Scientist: The target is a pyridoxamine 5'-phosphate oxidase N-terminal domain-containing protein from a Chloroflexota bacterium. Its site mixes exposed aromatic rings with charged groups and strand backbone. How can a minibinder cover the greasy parts while satisfying the polar ones?

The target sequence is: MRSVSEPARAARPAADRLTPELRAYLAGIRWATIATVDPDGAPHEAVIWYGLQDDGLIINSRRTRHWPRNLLRDPRITMAVQDWSDPEHWVGLKGEARLLHEGPQAIADIQALARRYDRDPSRYEGQDRLTFLVEVEQTFEYRG

The starting binder is: MDTLLRALLIGLVVNARTPEGTEEKFQKQVKHIAFWSGKTEEEVEELAREIDAEIDAGEIEVFKH

Predicted starting complex, target first:
Amino acid sequence: MRSVSEPARAARPAADRLTPELRAYLAGIRWATIATVDPDGAPHEAVIWYGLQDDGLIINSRRTRHWPRNLLRDPRITMAVQDWSDPEHWVGLKGEARLLHEGPQAIADIQALARRYDRDPSRYEGQDRLTFLVEVEQTFEYRG
Amino acid sequence: MDTLLRALLIGLVVNARTPEGTEEKFQKQVKHIAFWSGKTEEEVEELAREIDAEIDAGEIEVFKH
């Protein structure tokens, strides 16, 4: 007799890690909780904006914040995206974050994210920012 | 602690702190996390209190940008 208490888990799809269904979920305006790896191996967490692209997810921060410094050293990242209105439906992602942009393009990226989240893009002018592309290696989805 | 579990717990705590947070929504998410993780609801609530303290200490960055 099999236990009924096991958490649901999906294996990584063989050919396409971000299915159309997952892309539809991720396209919504939601917050991401991320975990990056500290020098001692412990997780460091942050709650951030993200954007969806064809080849992964875009995240952006000031260069001097804790989590981008972690990613520059160790690219491993876990992300969870959930909707407070429907907490039984969430997506987990694991992969590696690759530095994509610095300088003017990173400013353009955070300004685009600000517009996506209906916030003032001018707040980021003049900042020293980094944009990472999260290349997804594993996905998890739970639907209640 | 599993990284995805921690992320769900952080989401639970952060959302509970918003003006839209209610005890009903909190308990619904606690039940879900307990079911998904195999923990009791009491264990989930204790972990959430630990996360809450970590946020208050500045150890978890709750930034939207």
């Amino acid at each position: 007799m099999r236990s009924v208490s096991e958490p649901a888990r999906a294996a990584r799809p063989a050919a396409d890690r971000l299915t159309p269904e997952l892309r539809a979920y991720l396209a919504g305006i939601r917050w991401a909780t991320i975990a990056t790896v500290d020098p001692d191996g412990a997780p460091h967490e942050a709650v951030i904006w993200y954007g969806l692209q064809d080849d992964g997810l875009i995240i952006n921060s000031r260069r001097t914040r804790h989590w981008p410094r972690n990613l520059l050293r160790d690219p491993r990242i876990t992300m969870a995206v959930q909707d407070w209105s429907d907490p039984e439906h969430w997506v987990g992602l694991k992969g590696e974050a690759r530095l994509l942009h610095e300088g003017p393009q990173a400013i353009a990226d955070i300004q685009a994210l600000a517009r996506r989240y209906d916030r003032d893009p001018s707040r980021y002018e003049g900042q020293d920012r980094l944009t990472f592309l999260v290349e997804v290696e594993q996905t998890f989805e739970y639907r209640g | 602690m599993d990284t995805l579990l921690r992320a769900l717990l952080i989401g639970l705590v952060v959302n509970a702190r918003t003006p839209e947070g209610t005890e009903e929504k909190f308990q619904k998410q606690v039940k879900h996390i307990a079911f998904w993780s195999g923990k009791t609801e009491e264990e989930v609530e204790e972990l959430a209190r630990e996360i809450d303290a970590e946020i208050d200490a500045g150890e978890i960055e709750v930034f939207k940008h």

Colleague: All structures and binding effects here are computed, with no experimental measurement behind them. Each variant is compared with the template, the best design so far. Substitutions are always in the binder, and the residues they touch are the target's.

Scientist: What do K25T, Q29M and H32S do?

Colleague: In the second helix, K25 touches W84, Q29 touches W84 and P87, and H32 meets E88, W90 and Y142. The variant is superior by the score and becomes the template. M29 rests on P87 and S32 on Y142, while T25 makes little contact. Methionine may suit proline's nonpolar ring, but the credit is shared.

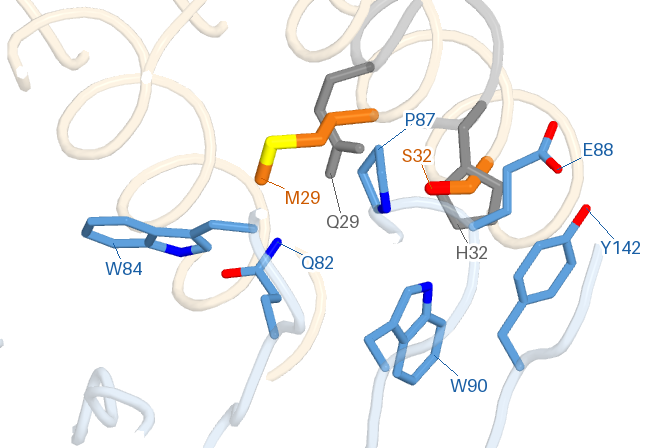
H32S and Q29M near target W84, P87, W90 and Y142, with old side chains gray, new ones orange and target residues blue. The close-ups each come from a single predicted structure, whose polar contacts are dashed; the text counts only contacts that most of the models share.

Scientist: And I10H, V14L and S32L?

Colleague: I10 lies against T33 and E45, V14 against W84, and S32 against Y142. This is expected to hurt greatly. No reliable binding arrangement emerges, so the cause is unclear.

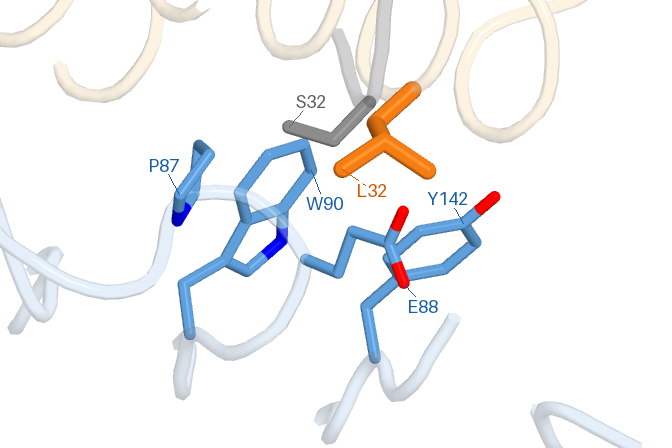
S32L beside target E88, W90 and Y142.

Scientist: What about G11H with F35A?

Colleague: G11 grazes T33, Q82 and W84, and F35 leans on Y142. The pair is inferior by the score. H11 adds hydrogen bonds, but binder L8 loses A80 and Q82, and A35 scarcely reaches Y142. Histidine may crowd its neighbours.

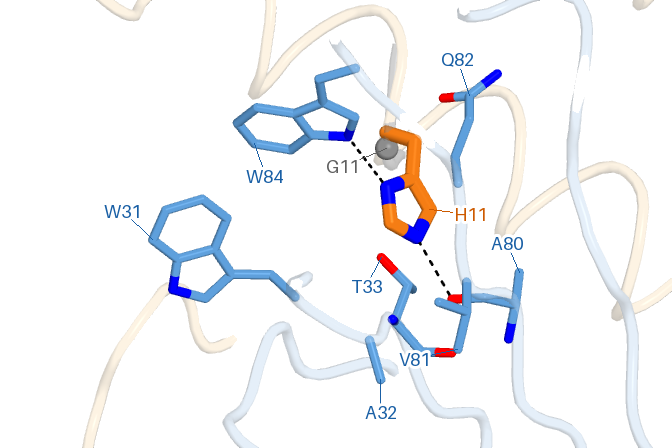
G11H among target T33, A80, Q82 and W84.

Scientist: How do L4A, L12K and E61L fare?

Colleague: L4 covers a patch including A80, W90 and F140, L12 brushes Q82, and E61 hydrogen-bonds to H44. The variant is far inferior by the score. Its placement is uncertain, though lost nonpolar cover and a lost hydrogen bond are plausible causes.

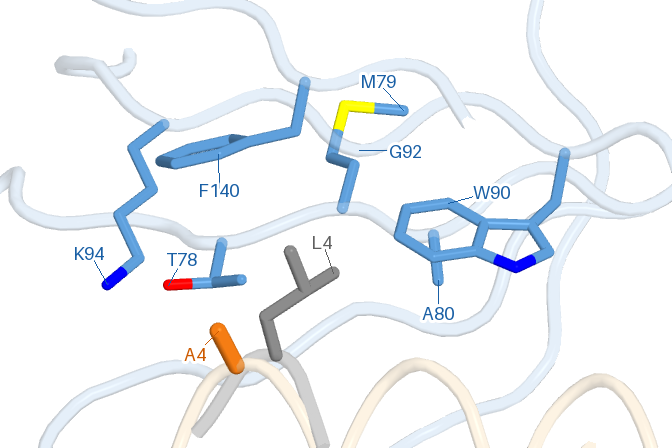
L4A, overlaid on the template's pose, near target A80, W90 and F140.

Scientist: Take I10D, K28F and K64L.

Colleague: I10 contacts T33 and E45, K28 contacts P87, and K64's backbone bonds to R65. These are expected to hurt badly. No dependable complex is predicted, but aspartate could be repelled by target E45.

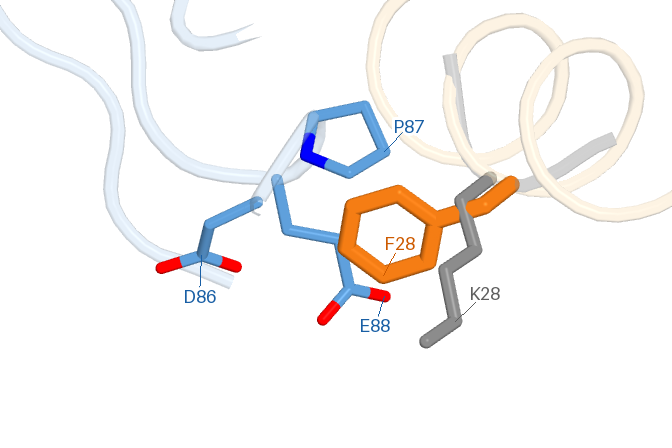
K28F, overlaid on the template's pose, near target P87 and E88.

Scientist: What follows from T3D, N15Y, I60W and H65A?

Colleague: T3 hydrogen-bonds to T78, N15 touches W84, I60 touches E45, and H65 meets I48, W49 and Y124. By the score, the result is much inferior. D3 loses the hydrogen bond, A65 keeps only a backbone bond to R65, and binder E61 leaves H44. Any of these losses could contribute.

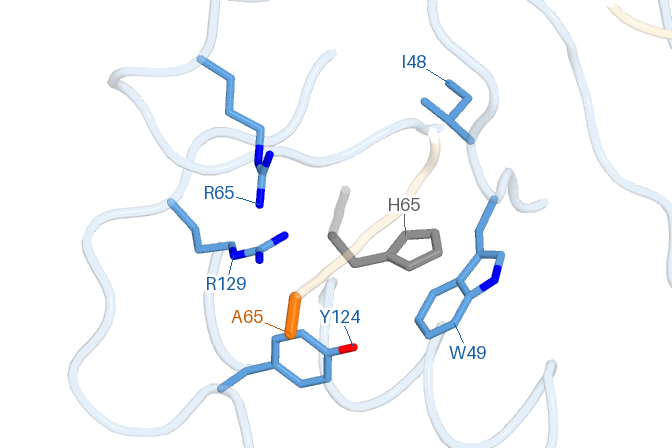
H65A near target I48, W49 and Y124.

Scientist: And N15D with E61S?

Colleague: N15 sits on W84, while E61, in the binder's tail, bonds to H44 and pairs its backbone with E45 and V47. The pair is expected to hurt substantially. D15 still touches W84 and S61 keeps the pairing, but H44 is lost, suggesting that backbone bonds alone may not suffice.

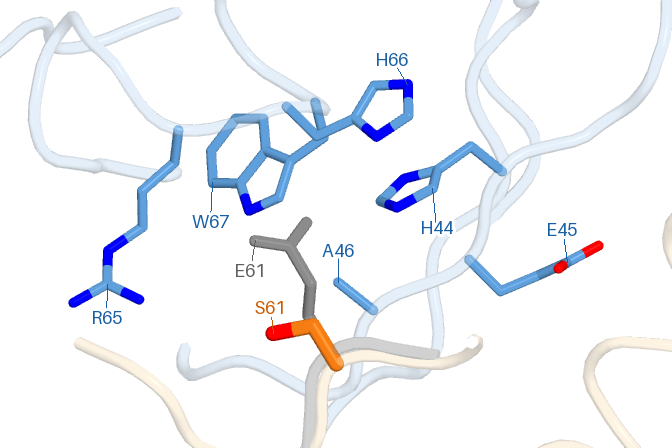
E61S beside target H44, E45 and A46.

Scientist: What about A7L and T25K?

Colleague: A7, in the first helix, touches only T33, and T25 skims W84 and P87. The changes are expected to help, and both enter the template. L7 reaches T33, I34, A35, E45, T78, M79 and A80, probably filling space that alanine leaves empty. The restored K25 settles on W84 and P87 and may also contribute.

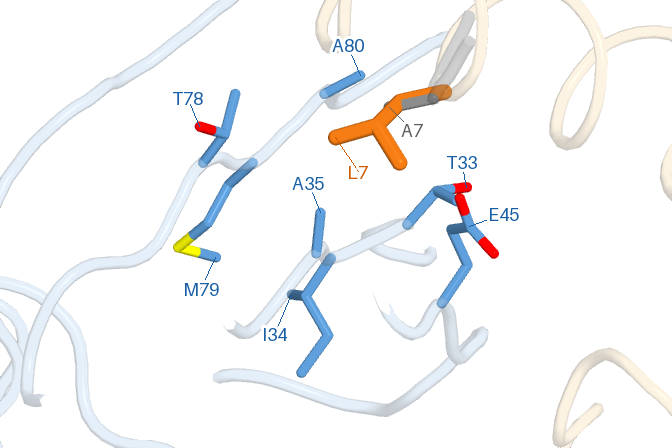
A7L among target T33, A35, T78 and A80.

Scientist: How about L7Y and E61M?

Colleague: L7 occupies that strand surface, and E61 bonds to H44. This variant is far inferior by the score. Y7 hydrogen-bonds to T78 but loses I34, A35 and E45, while M61 gives up H44 and part of the backbone pairing. The rigid ring may fit poorly, and methionine lacks a carboxylate.

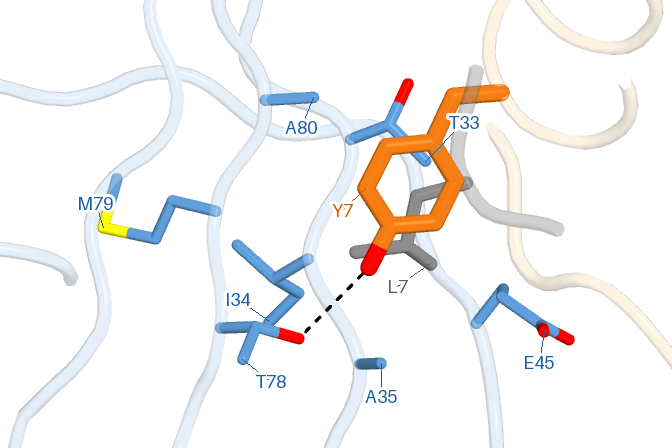
L7Y near target T33, T78 and A80.

Scientist: Consider F26Q, K28I, F35N and E61D.

Colleague: F26 grazes W84, K28 touches P87, F35 touches Y142, and E61 engages H44. The score is essentially level, so the template stays. Q26 and N35 make little contact, and I28 adds E88. D61 keeps the H44 bond and the pairing, suggesting that either acid can serve.

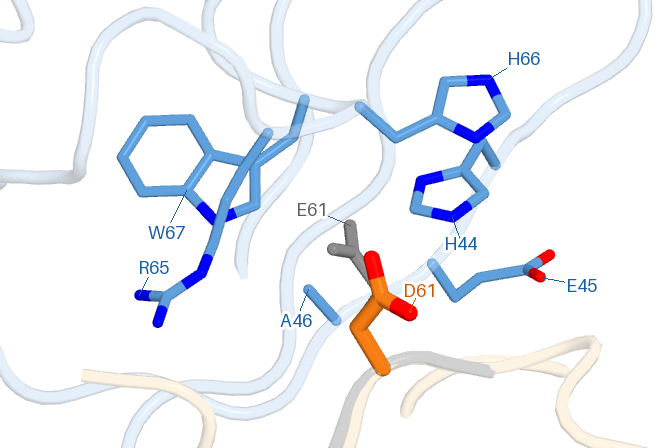
E61D beside target H44, E45 and A46.

Scientist: What do L8F, K28H and F63M do?

Colleague: L8 contacts Q82 and W90, K28 contacts P87, and F63 contacts W31 and V47. They are expected to make little difference and are not kept. F8 trades Q82 for A80 and V91, H28 bonds to E88, and M63 adds I48 and W49. Swapping one nonpolar shape for another seems tolerable here.

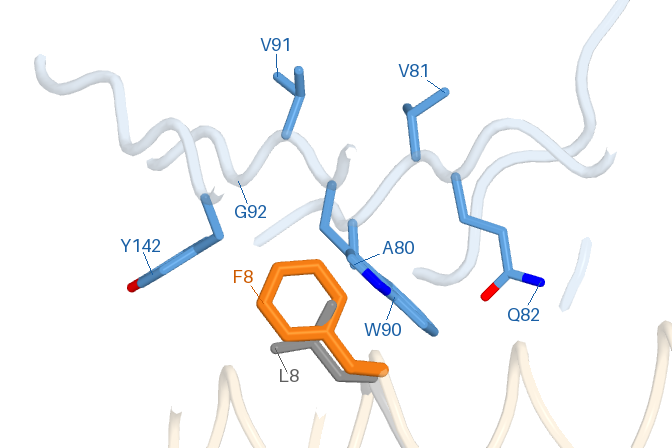
L8F near target A80, Q82 and W90.

Scientist: And G11T, K25G and W36F?

Colleague: G11 lies just by T33 and Q82, K25 rests on W84 and P87, and W36 on W90 and Y142. The variant is about even by the score, leaving the template unchanged. T11 bonds to T33, G25 makes little contact, and F36 keeps only W90. Gains and losses may cancel.

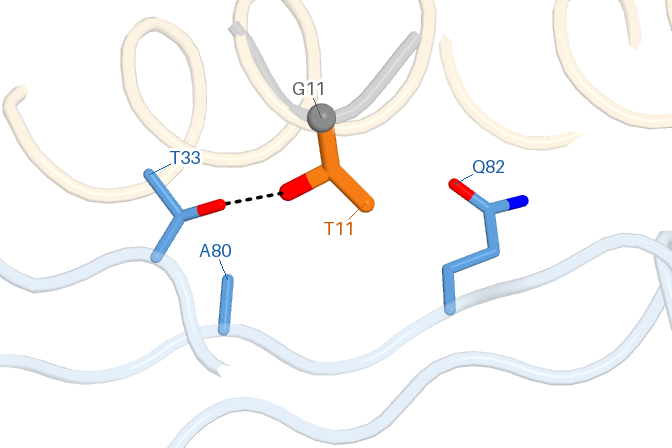
G11T near target T33, A80 and Q82.

Scientist: What about R6E, L8Y, F63L and K64R?

Colleague: R6 forms a salt bridge with E45, L8 contacts Q82 and W90, and F63 and K64 bond through their backbones to V47 and R65. The set is expected to hurt severely. The model cannot place it confidently, though E6 would plausibly turn attraction to E45 into repulsion.

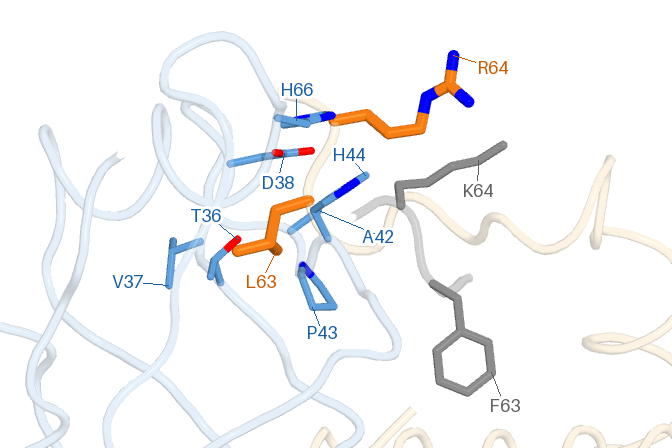
F63L and K64R, overlaid on the template's pose, near target P43, H44 and H66.

Scientist: How do R6K, S32D, F35Y and E61Y compare?

Colleague: R6 pairs with E45, S32 touches E88 and Y142, F35 touches Y142, and E61 bonds to H44. The score marks this variant as far inferior. K6 keeps the salt bridge and Y35 stays on Y142. Likelier causes are D32's negative charge beside E88 and Y61's loss of H44, despite a new bond to R65.

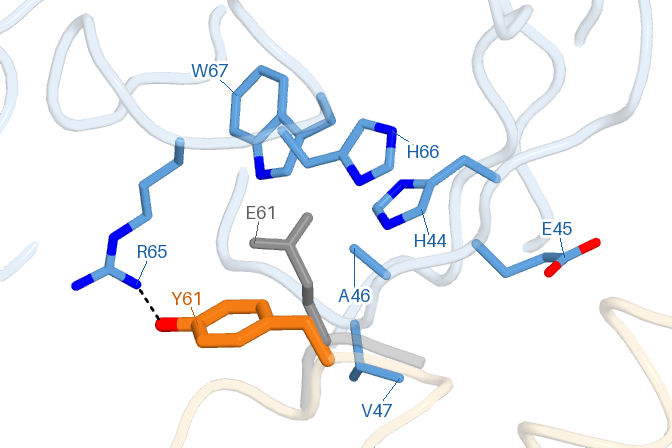
E61Y near target H44, A46 and R65.

Scientist: Take N15Q, F35D, W36Y and H65Q.

Colleague: N15 touches W31 and W84, F35 touches Y142, W36 touches W90 and Y142, and H65 meets I48, W49 and Y124. Together they are expected to help, and this becomes the template. Q15 bonds to Q82's backbone, D35 to Y142, and Q65's backbone to R129, while Y36 covers W90 and F140. Well-placed hydrogen bonds may explain it, though no substitution is isolated.

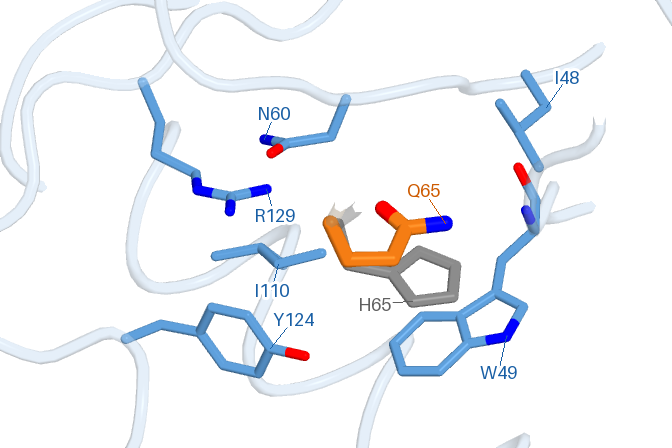
H65Q near target W49, Y124 and R129.

Scientist: And R6M, L8T, A16L and V62A?

Colleague: R6 pairs with E45, L8 covers A80 and W90, A16 grazes W84, and V62 contacts V47. These are expected to hurt considerably. M6 loses the salt bridge, T8 loses A80, and A62 hardly reaches V47, while L16 adds little. Lost charge pairing and thinner packing may both count.

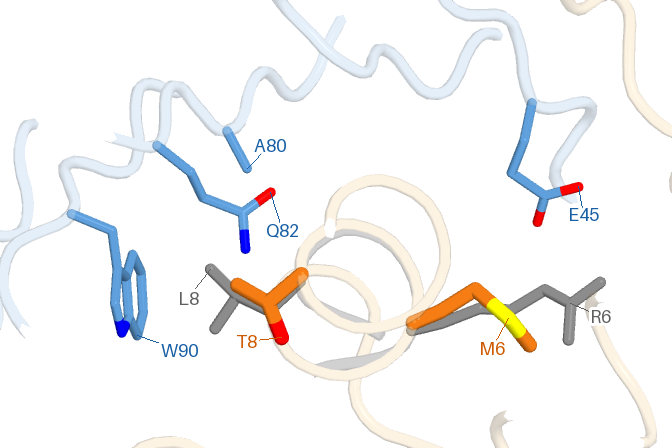
L8T and R6M near target E45, A80 and W90.

Scientist: What about L7Y, F26L and E59V?

Colleague: L7 spans the strands around T33 and A80, F26 touches W84, and E59 brushes H44. The variant is much inferior by the score. Y7 keeps only T33 and A80, L26 loses W84, and V59 remains peripheral. Tyrosine again appears to fit worse than leucine.

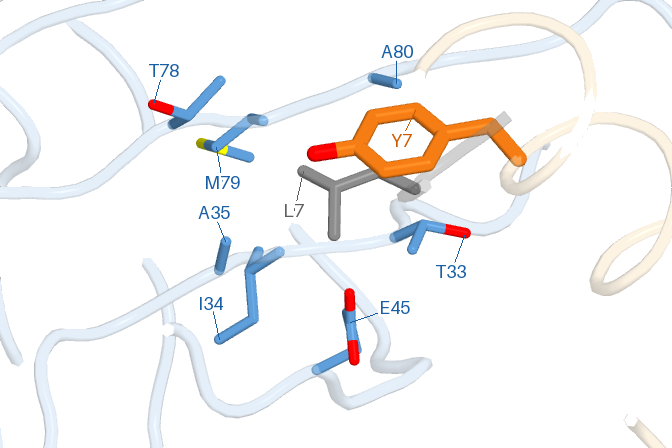
L7Y among target T33, A35, T78 and A80.

Scientist: Which design is best overall?

Colleague: The template carrying A7L, N15Q, Q29M, H32S, F35D, W36Y and H65Q. It is far superior to the start by the score, and its interface is confidently predicted.

Its sequence is: MDTLLRLLLIGLVVQARTPEGTEEKFQKMVKSIADYSGKTEEEVEELAREIDAEIDAGEIEVFKQ

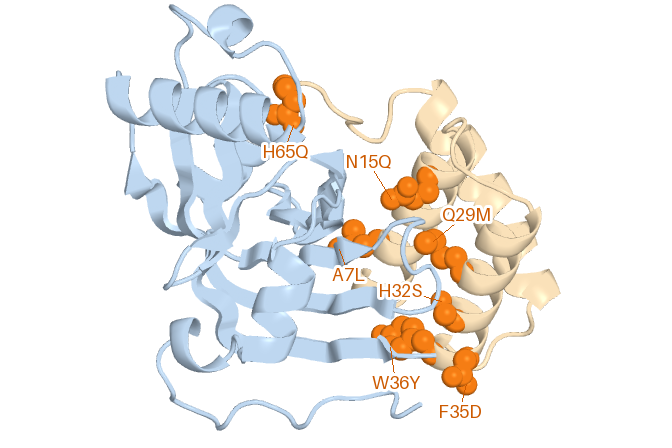
The final complex, with the target pale blue, the binder pale orange and side chains that differ from the start as orange spheres.

Scientist: So what does this target want?

Colleague: With the caveat that substitutions come in groups, the predictions favor a nonpolar face on the first helix: leucine at binder position 7, supported by L4, L8 and I10. Binder R6 pairs with target E45, and position 11 stays small. Glutamine at 15 reaches the target's Q82 backbone.

On the second helix, they favor methionine at 29 against target P87, serine at 32, a hydrogen-bond partner for target Y142 at 35, and an aromatic at 36 over target W90. The tail pairs its backbone with target E45 and V47, with an acid at 61 facing target H44 and nonpolar side chains at 62 and 63.

They argue against tyrosine at 7, shrinking the nonpolar anchors, removing the acid at 61, and putting acids at 6, 10 or 32, close to the target's glutamates.